User: The target is acylphosphatase from a Planctomycetaceae bacterium: MRSIPSMCEPELNSLAREVSYFGHVQGVGFRWTTSRIARRHDVVGNVRNEPDGTVTLRVQGPSAVVQAFLDEIASTMSGYITRVETKGIAFQDDLAGFRIIR
The starting design is a 69-residue minibinder: QSFIGKYEQYEEGKISMADLRKFLVEHGLKSAPLLLKYKKEIEEMSDESFKELALNRYDDLKQKAKRLQ
Where do they meet?

Model: The binder's third helix lies against the target's Trp32, Met77 and Tyr80. Its fourth helix runs past the target's Gln26–Gly29 loop, Arg31, Asn49 and Ile100. All structures here are computed, and every verdict on binding comes from prediction, not measurement. Each step mutates the binder and is compared with the template, the best design so far.

User: Asp60 hydrogen-bonds to the target's Gly27 backbone and Asn49, and forms a salt bridge with Arg31. Does Asp60→Asn render the binder less effective at binding?

Model: Yes, it is predicted to be far less effective, so the template stays. The variant cannot be placed reliably on the target. Asparagine keeps the size but loses the charge and turns a hydrogen-bond acceptor into a donor, probably a poor match for backbone NH groups.

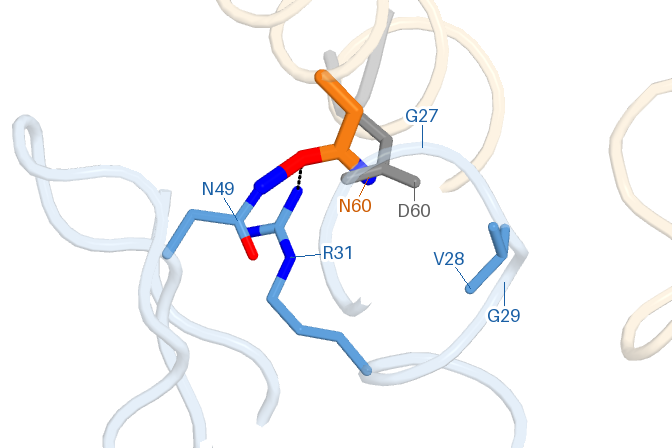
Asp60→Asn near the target's Gly27, Arg31 and Asn49, with the old side chain gray, the new one orange and target residues blue. These views use one predicted model apiece and draw its polar contacts as dashes; the text counts only contacts that most of the models share.

User: Glu41 only grazes the target's Arg36. Is the Glu41→Ala variant predicted to strengthen or weaken binding?

Model: Neither; predicted binding stays about the same, and Glu41 is retained. Alanine also just brushes Arg36, suggesting the glutamate contributes little in this template.

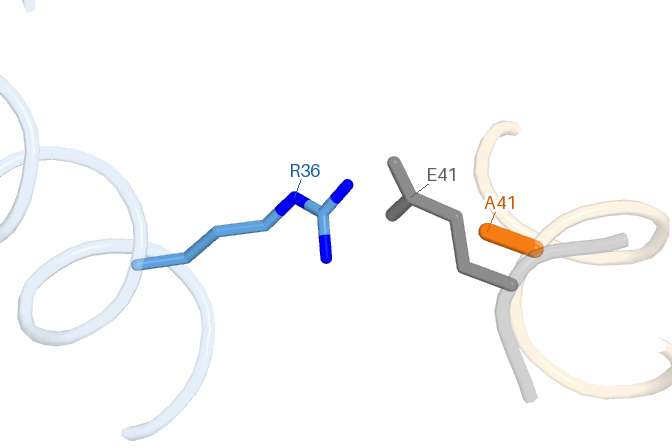
Glu41→Ala beside the target's Arg36.

User: Ser49, in the fourth helix, has no lasting contact with the target. With Ser49→Glu, does the binder become less sticky?

Model: No, it is predicted to become stickier, and this becomes the template. Glu49 forms salt bridges with the target's Arg36 and Arg39, and the binder's Asp60 gains a hydrogen bond to the Gly29 backbone. The longer, acidic side chain likely reaches positive charges that serine could not use.

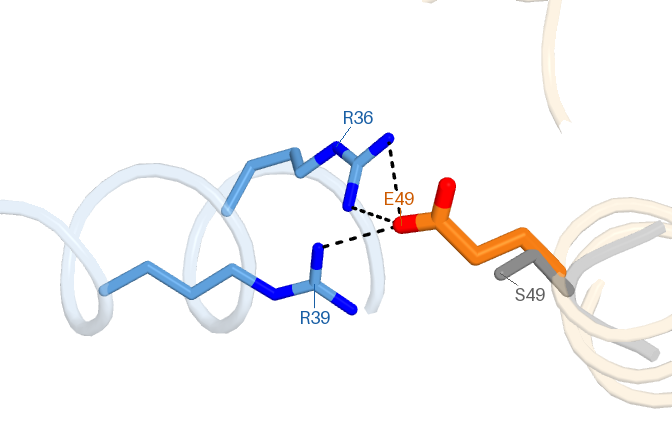
Ser49→Glu with the target's Arg36 and Arg39.

User: In this template, Glu41 pairs with the target's Arg36, while Asp59 pairs with Arg31 and rests against Arg102. How would you describe the impact of Glu41→Asp plus Asp59→Glu?

Model: Strongly negative, by prediction, so neither is kept. Asp41 still bridges to Arg36, but Glu59 trades its Arg31 salt bridge for one with Arg102. The binder's Asn56 and Asp60 lose hydrogen bonds to Arg102 and Gly29, respectively. Extra length at 59 may misplace the charge, though the two mutations cannot be judged separately.

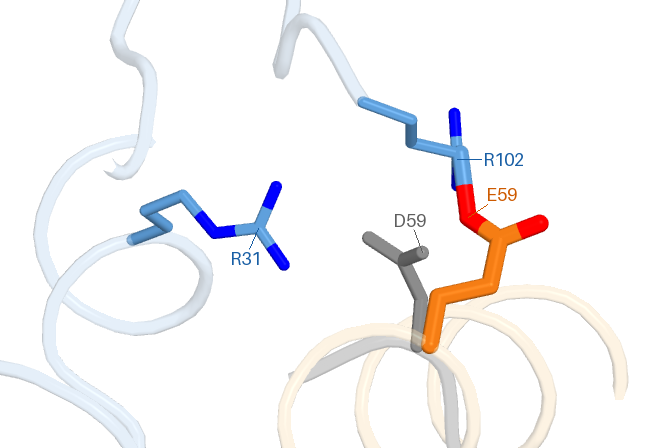
Asp59→Glu with the target's Arg31 and Arg102.

User: Leu34, in the third helix, nestles among the target's Val28, Phe30, Met77 and Tyr80. Tell me whether Leu34→Lys affects binding.

Model: It seems to: predicted binding weakens, and leucine stays. Lysine still touches Met77 and Tyr80 and hydrogen-bonds to the Ser78 backbone, but leaves Val28 and Phe30. That polar bond probably cannot replace a branched, nonpolar side chain in a greasy patch.

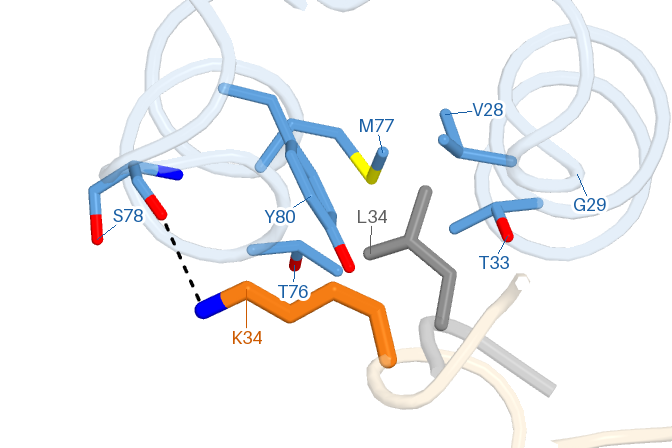
Leu34→Lys among the target's Val28, Met77, Ser78 and Tyr80.

User: Leu55 and Asp59 both lean on the target's Arg102, and Asp59 bridges to Arg31. Will Leu55→Ala with Asp59→Leu let the binder engage more strongly?

Model: No, much less strongly in the prediction, so the template stands. Ala55 scarcely reaches Arg102, while Leu59 touches it but cannot form the Arg31 salt bridge. Either loss could be responsible.

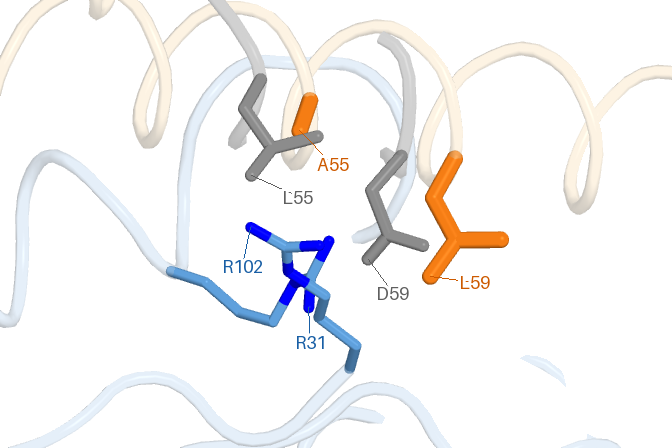
Asp59→Leu and Leu55→Ala with the target's Arg31 and Arg102.

User: Take Asp59 alone, with its Arg31 salt bridge and Arg102 contact. Does Asp59→Phe make the binder less effective?

Model: Yes, far less effective as modelled, and it is dropped. The ring lies against Arg102, but the salt bridge is gone, and the binder's Asp60 loosens its hold on Gly27 and Gly29. Every replacement tried at 59 has lost the Arg31 pairing, which suggests that this pairing matters.

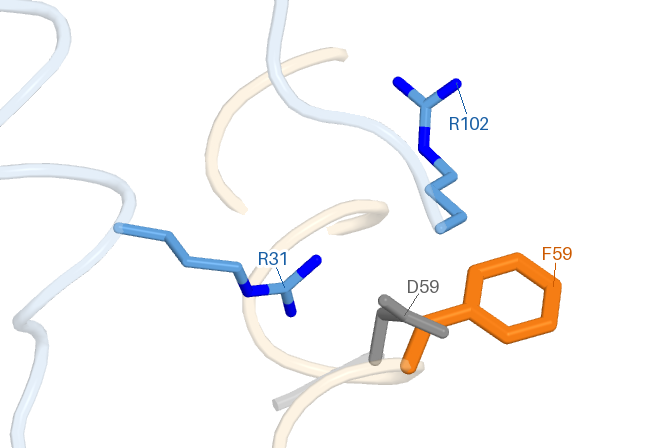
Asp59→Phe with the target's Arg31 and Arg102.

User: Asp60 bonds to the target's Gly27 and Gly29 backbone, Arg31 and Asn49. Is Asp60→Phe predicted to strengthen or weaken binding?

Model: It is predicted to weaken it greatly, so Asp60 remains. Phenylalanine rests against Gln26 and Gly27 with none of those polar bonds. The binder's Asp59 also loses its Arg31 bridge, and Asn56 leaves Ile100. A bulky ring probably cannot satisfy the loop's backbone and displaces its neighbors.

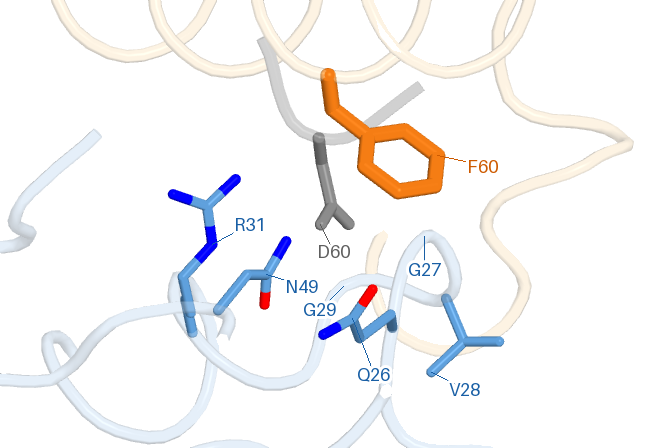
Asp60→Phe with the target's Gln26–Gly29 loop, Arg31 and Asn49.

User: Ala32, in a binder loop, just skims the target's Val28. With Ala32→Asp, does the binder become less sticky?

Model: Yes, much less sticky by prediction, and alanine stays. Aspartate presses against Val28, and the nearby contacts shift: the binder's Pro33 leaves Tyr80, Tyr38 leaves Arg36, and Leu34 swaps Phe30 for Thr33 and a backbone bond to Tyr80. A charge against a nonpolar side chain is likely costly, because it sheds water without finding a partner.

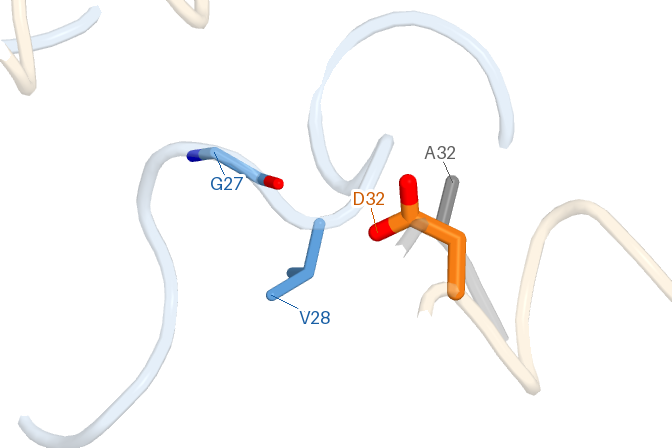
Ala32→Asp beside the target's Gly27 and Val28.

User: Lys64, in the fourth helix, makes only glancing contact with the target's Gln26 and Gly27. How would you describe the impact of Lys64→Tyr?

Model: Positive, the prediction says, and it becomes the template. Tyrosine settles against the target's His24, Gln26 and Gly27, although the binder's Pro33 and Leu34 lose touch with Tyr80 and Phe30, respectively. A flat ring probably covers this surface better than a flexible lysine does.

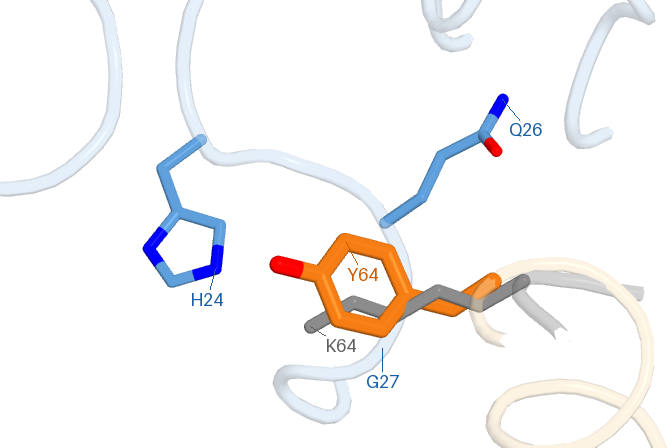
Lys64→Tyr with the target's His24, Gln26 and Gly27.

User: The binder's His27, in its second helix, makes no consistent contact. Tell me whether His27→Gln affects binding.

Model: It doesn't appear to: predicted binding is about level, and the template is unchanged. Glutamine finds no partner either, as fits a position away from the interface.

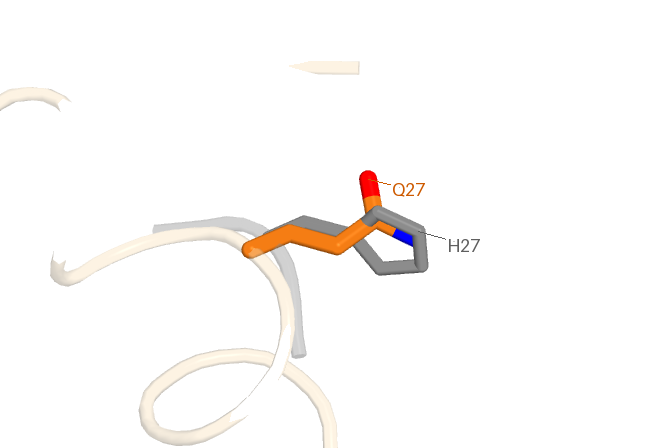
His27→Gln, with no target residue close enough to be drawn.

User: Lys37 lightly brushes the target's Thr76, and Gln63 hydrogen-bonds to its Asn49. Will Lys37→Ser with Gln63→Glu let the binder engage more strongly?

Model: No, predicted engagement is far weaker, and both are discarded. Ser37 has no stable contact, while Glu63 keeps the Asn49 bond and adds a salt bridge with Arg31. The binder's Leu55 and Asn56 lose Arg102, and third-helix contacts shuffle. Glu63 might crowd the negative charges of Asp59 and Asp60, but the contacts give no clear explanation, and neither mutation is tested alone.

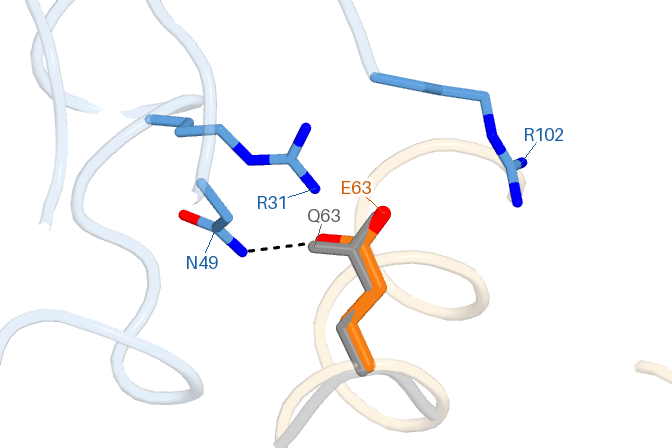
Gln63→Glu with the target's Arg31, Asn49 and Arg102.

User: Asp60 now bonds to the backbone of the target's Gly27, Val28 and Gly29, as well as Arg31 and Asn49. Does Asp60→Gln render the binder less effective?

Model: Yes, it is predicted to be far less effective, and is not kept. No dependable bound arrangement emerges. Together with asparagine and phenylalanine, this suggests that the loop needs a compact, negatively charged group, and that polarity alone is not enough.

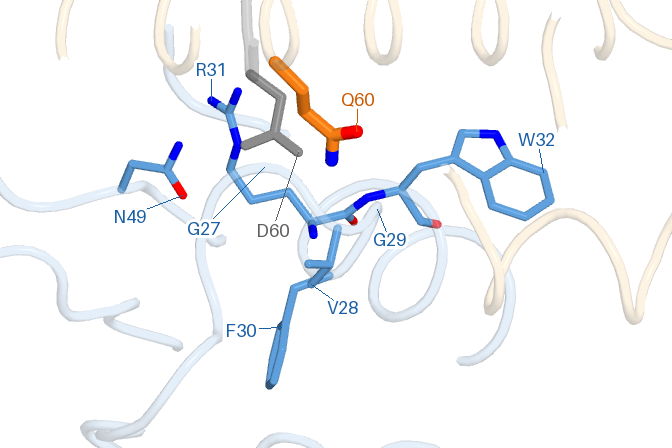
Asp60→Gln with the target's Gly27–Gly29 stretch, Arg31 and Asn49.

User: Leu35 lies against the target's Trp32, and Gln63 bonds to its Asn49. Is Leu35→Ile plus Gln63→Tyr predicted to strengthen or weaken binding?

Model: It is predicted to weaken it sharply, so the template holds. Ile35 touches Gly29 and Trp32. Tyr63 gives up the Asn49 hydrogen bond, lies along Gln26, Asn49 and Glu50, and bonds to the Glu50 backbone. Meanwhile, the binder's Asp60 loses its bonds to Val28 and Gly29. Disturbing that anchor may outweigh the added contacts, though either mutation could be the cause.

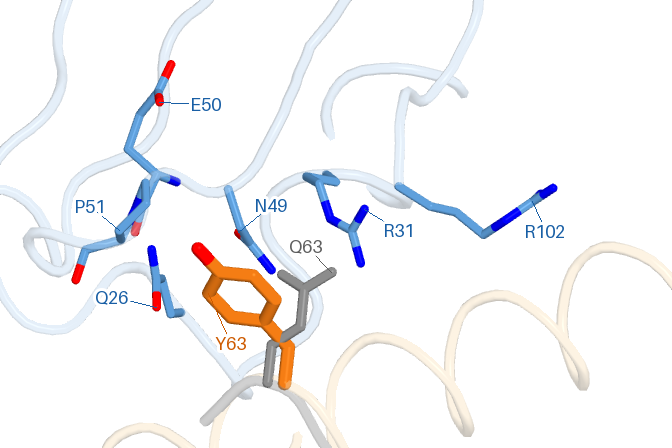
Gln63→Tyr with the target's Gln26, Asn49 and Glu50.

User: Leu55 rests on the target's Arg102, while Arg67 hydrogen-bonds to Gln26 and touches Gly53. With Leu55→Phe and Arg67→Met, does the binder become less sticky?

Model: No, stickier as modelled, and both enter the template. Phe55 stays against Arg102, and Met67 keeps Gly53 without the Gln26 bond. The binder's Asp59 gains a salt bridge with Arg102 and Tyr64 a hydrogen bond to His24, while Asp60 loses its Arg31 bridge and Asn56 its Arg102 bond. A ring may suit the arginine's flat face, and losing a positive charge may help, but this step cannot divide the credit.

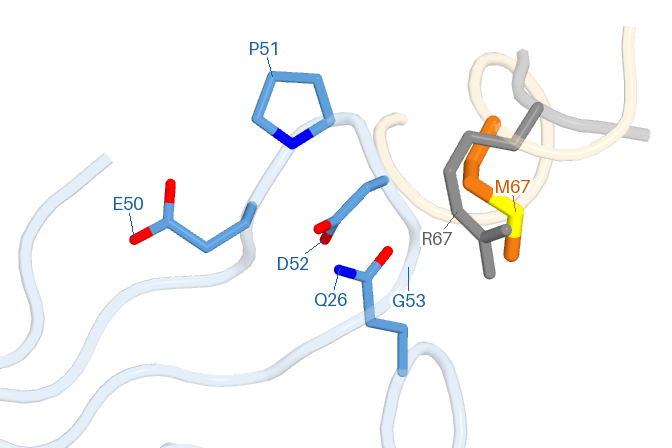
Arg67→Met with the target's Gln26 and the stretch from Glu50 to Gly53.

User: Met67 sits against the target's Gly53. How would you describe the impact of Met67→Lys?

Model: Strongly negative, most likely; predicted binding falls, and methionine stays. Lysine keeps Gly53 and adds hydrogen bonds to Gln26 and the Glu50 backbone, so the contacts alone don't explain the drop. Partly burying a positive charge may cost more than those bonds return.

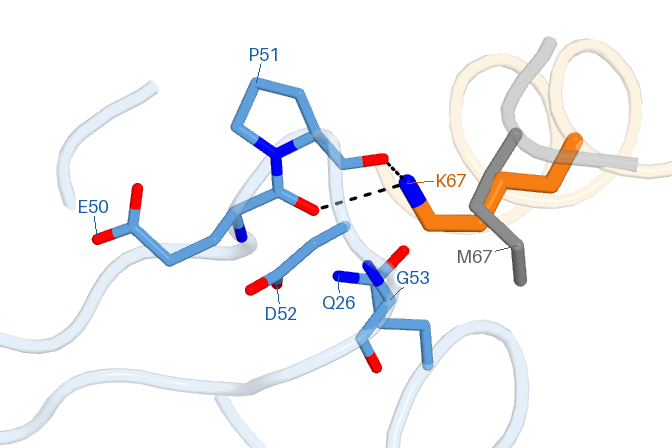
Met67→Lys with the target's Gln26, Glu50 and Gly53.

User: Starting again from Met67 against the target's Gly53, tell me whether Met67→Arg affects binding.

Model: It seems to: computed binding weakens, so Met67 is retained. Arginine restores the Gln26 bond and keeps Gly53, but the binder's Tyr64 loses its hydrogen bond to His24. Since Phe55 is present in both designs, this shows that methionine itself is favored. With the lysine result, it suggests that positive charge suits this spot poorly.

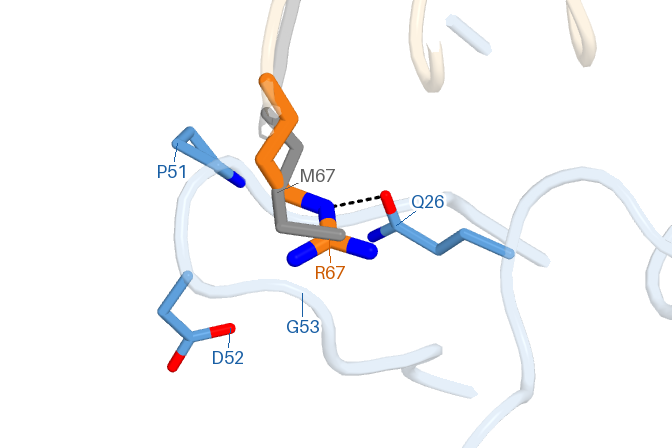
Met67→Arg with the target's Gln26, Asp52 and Gly53.

User: Leu34 contacts the target's Val28, Thr76, Met77 and Tyr80, and Glu41 bridges to Arg36. Will Leu34→Met with Glu41→Val let the binder engage more strongly?

Model: No, far less strongly by prediction, and neither is adopted. The complex cannot be modelled with confidence, so there are no new contacts to read. Methionine may fit the patch less snugly, while valine removes the charge and is a poor helix former. Their shares are unknown.

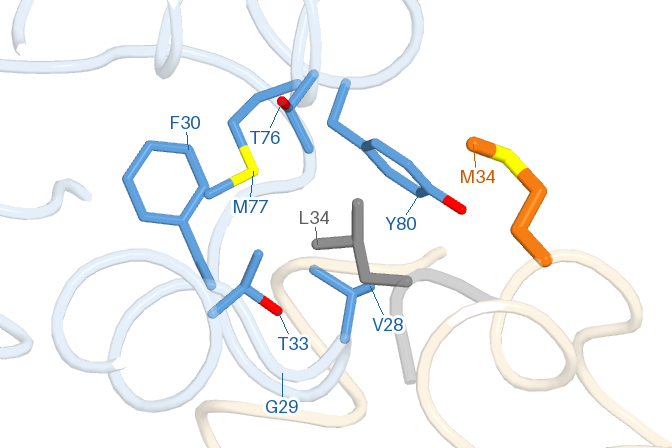
Leu34→Met, laid onto the template's pose, among the target's Val28, Thr76, Met77 and Tyr80.

User: Which design is best overall?

Model: The one carrying Ser49→Glu, Leu55→Phe, Lys64→Tyr and Arg67→Met. It is predicted to bind far better than the start, with a confidently modelled interface.
Its sequence is: QSFIGKYEQYEEGKISMADLRKFLVEHGLKSAPLLLKYKKEIEEMSDEEFKELAFNRYDDLKQYAKMLQ

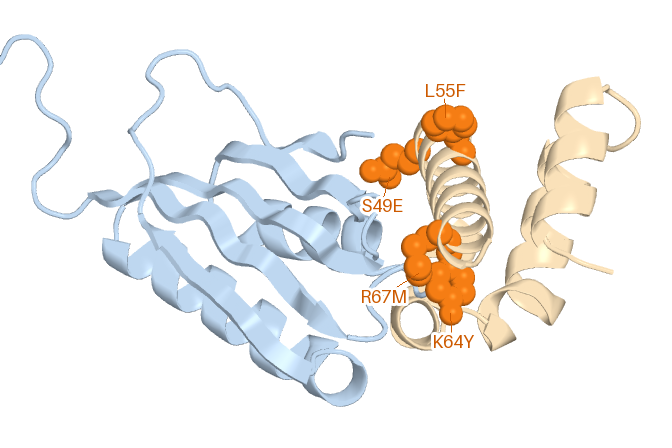
The whole final complex, with the target pale blue, the binder pale orange and side chains that differ from the start as orange spheres.

User: What does this target want from a binder?

Model: The predictions favor well-placed acids. Binder position 60 needs aspartate against the target's Gly27–Gly29 backbone, position 59 aspartate toward Arg31 and Arg102, and position 49 glutamate toward Arg36 and Arg39.

They also favor leucine at 34 in the target's Val28, Met77 and Tyr80 patch, tyrosine at 64 over His24 and Gln26, and neutral methionine at 67 against Gly53. The binder's Leu35, Tyr38 and Leu53 surround the target's Trp32, Phe55 covers Arg102, and Gln63 bonds to Asn49, though their individual worth is not isolated.

The predictions argue against replacing Asp59 or Asp60, even with similar residues, and against aspartate at 32, lysine at 34 or positive charge at 67. Extra contacts alone do not ensure a predicted gain, especially when they come with a weaker grip on the target's loop.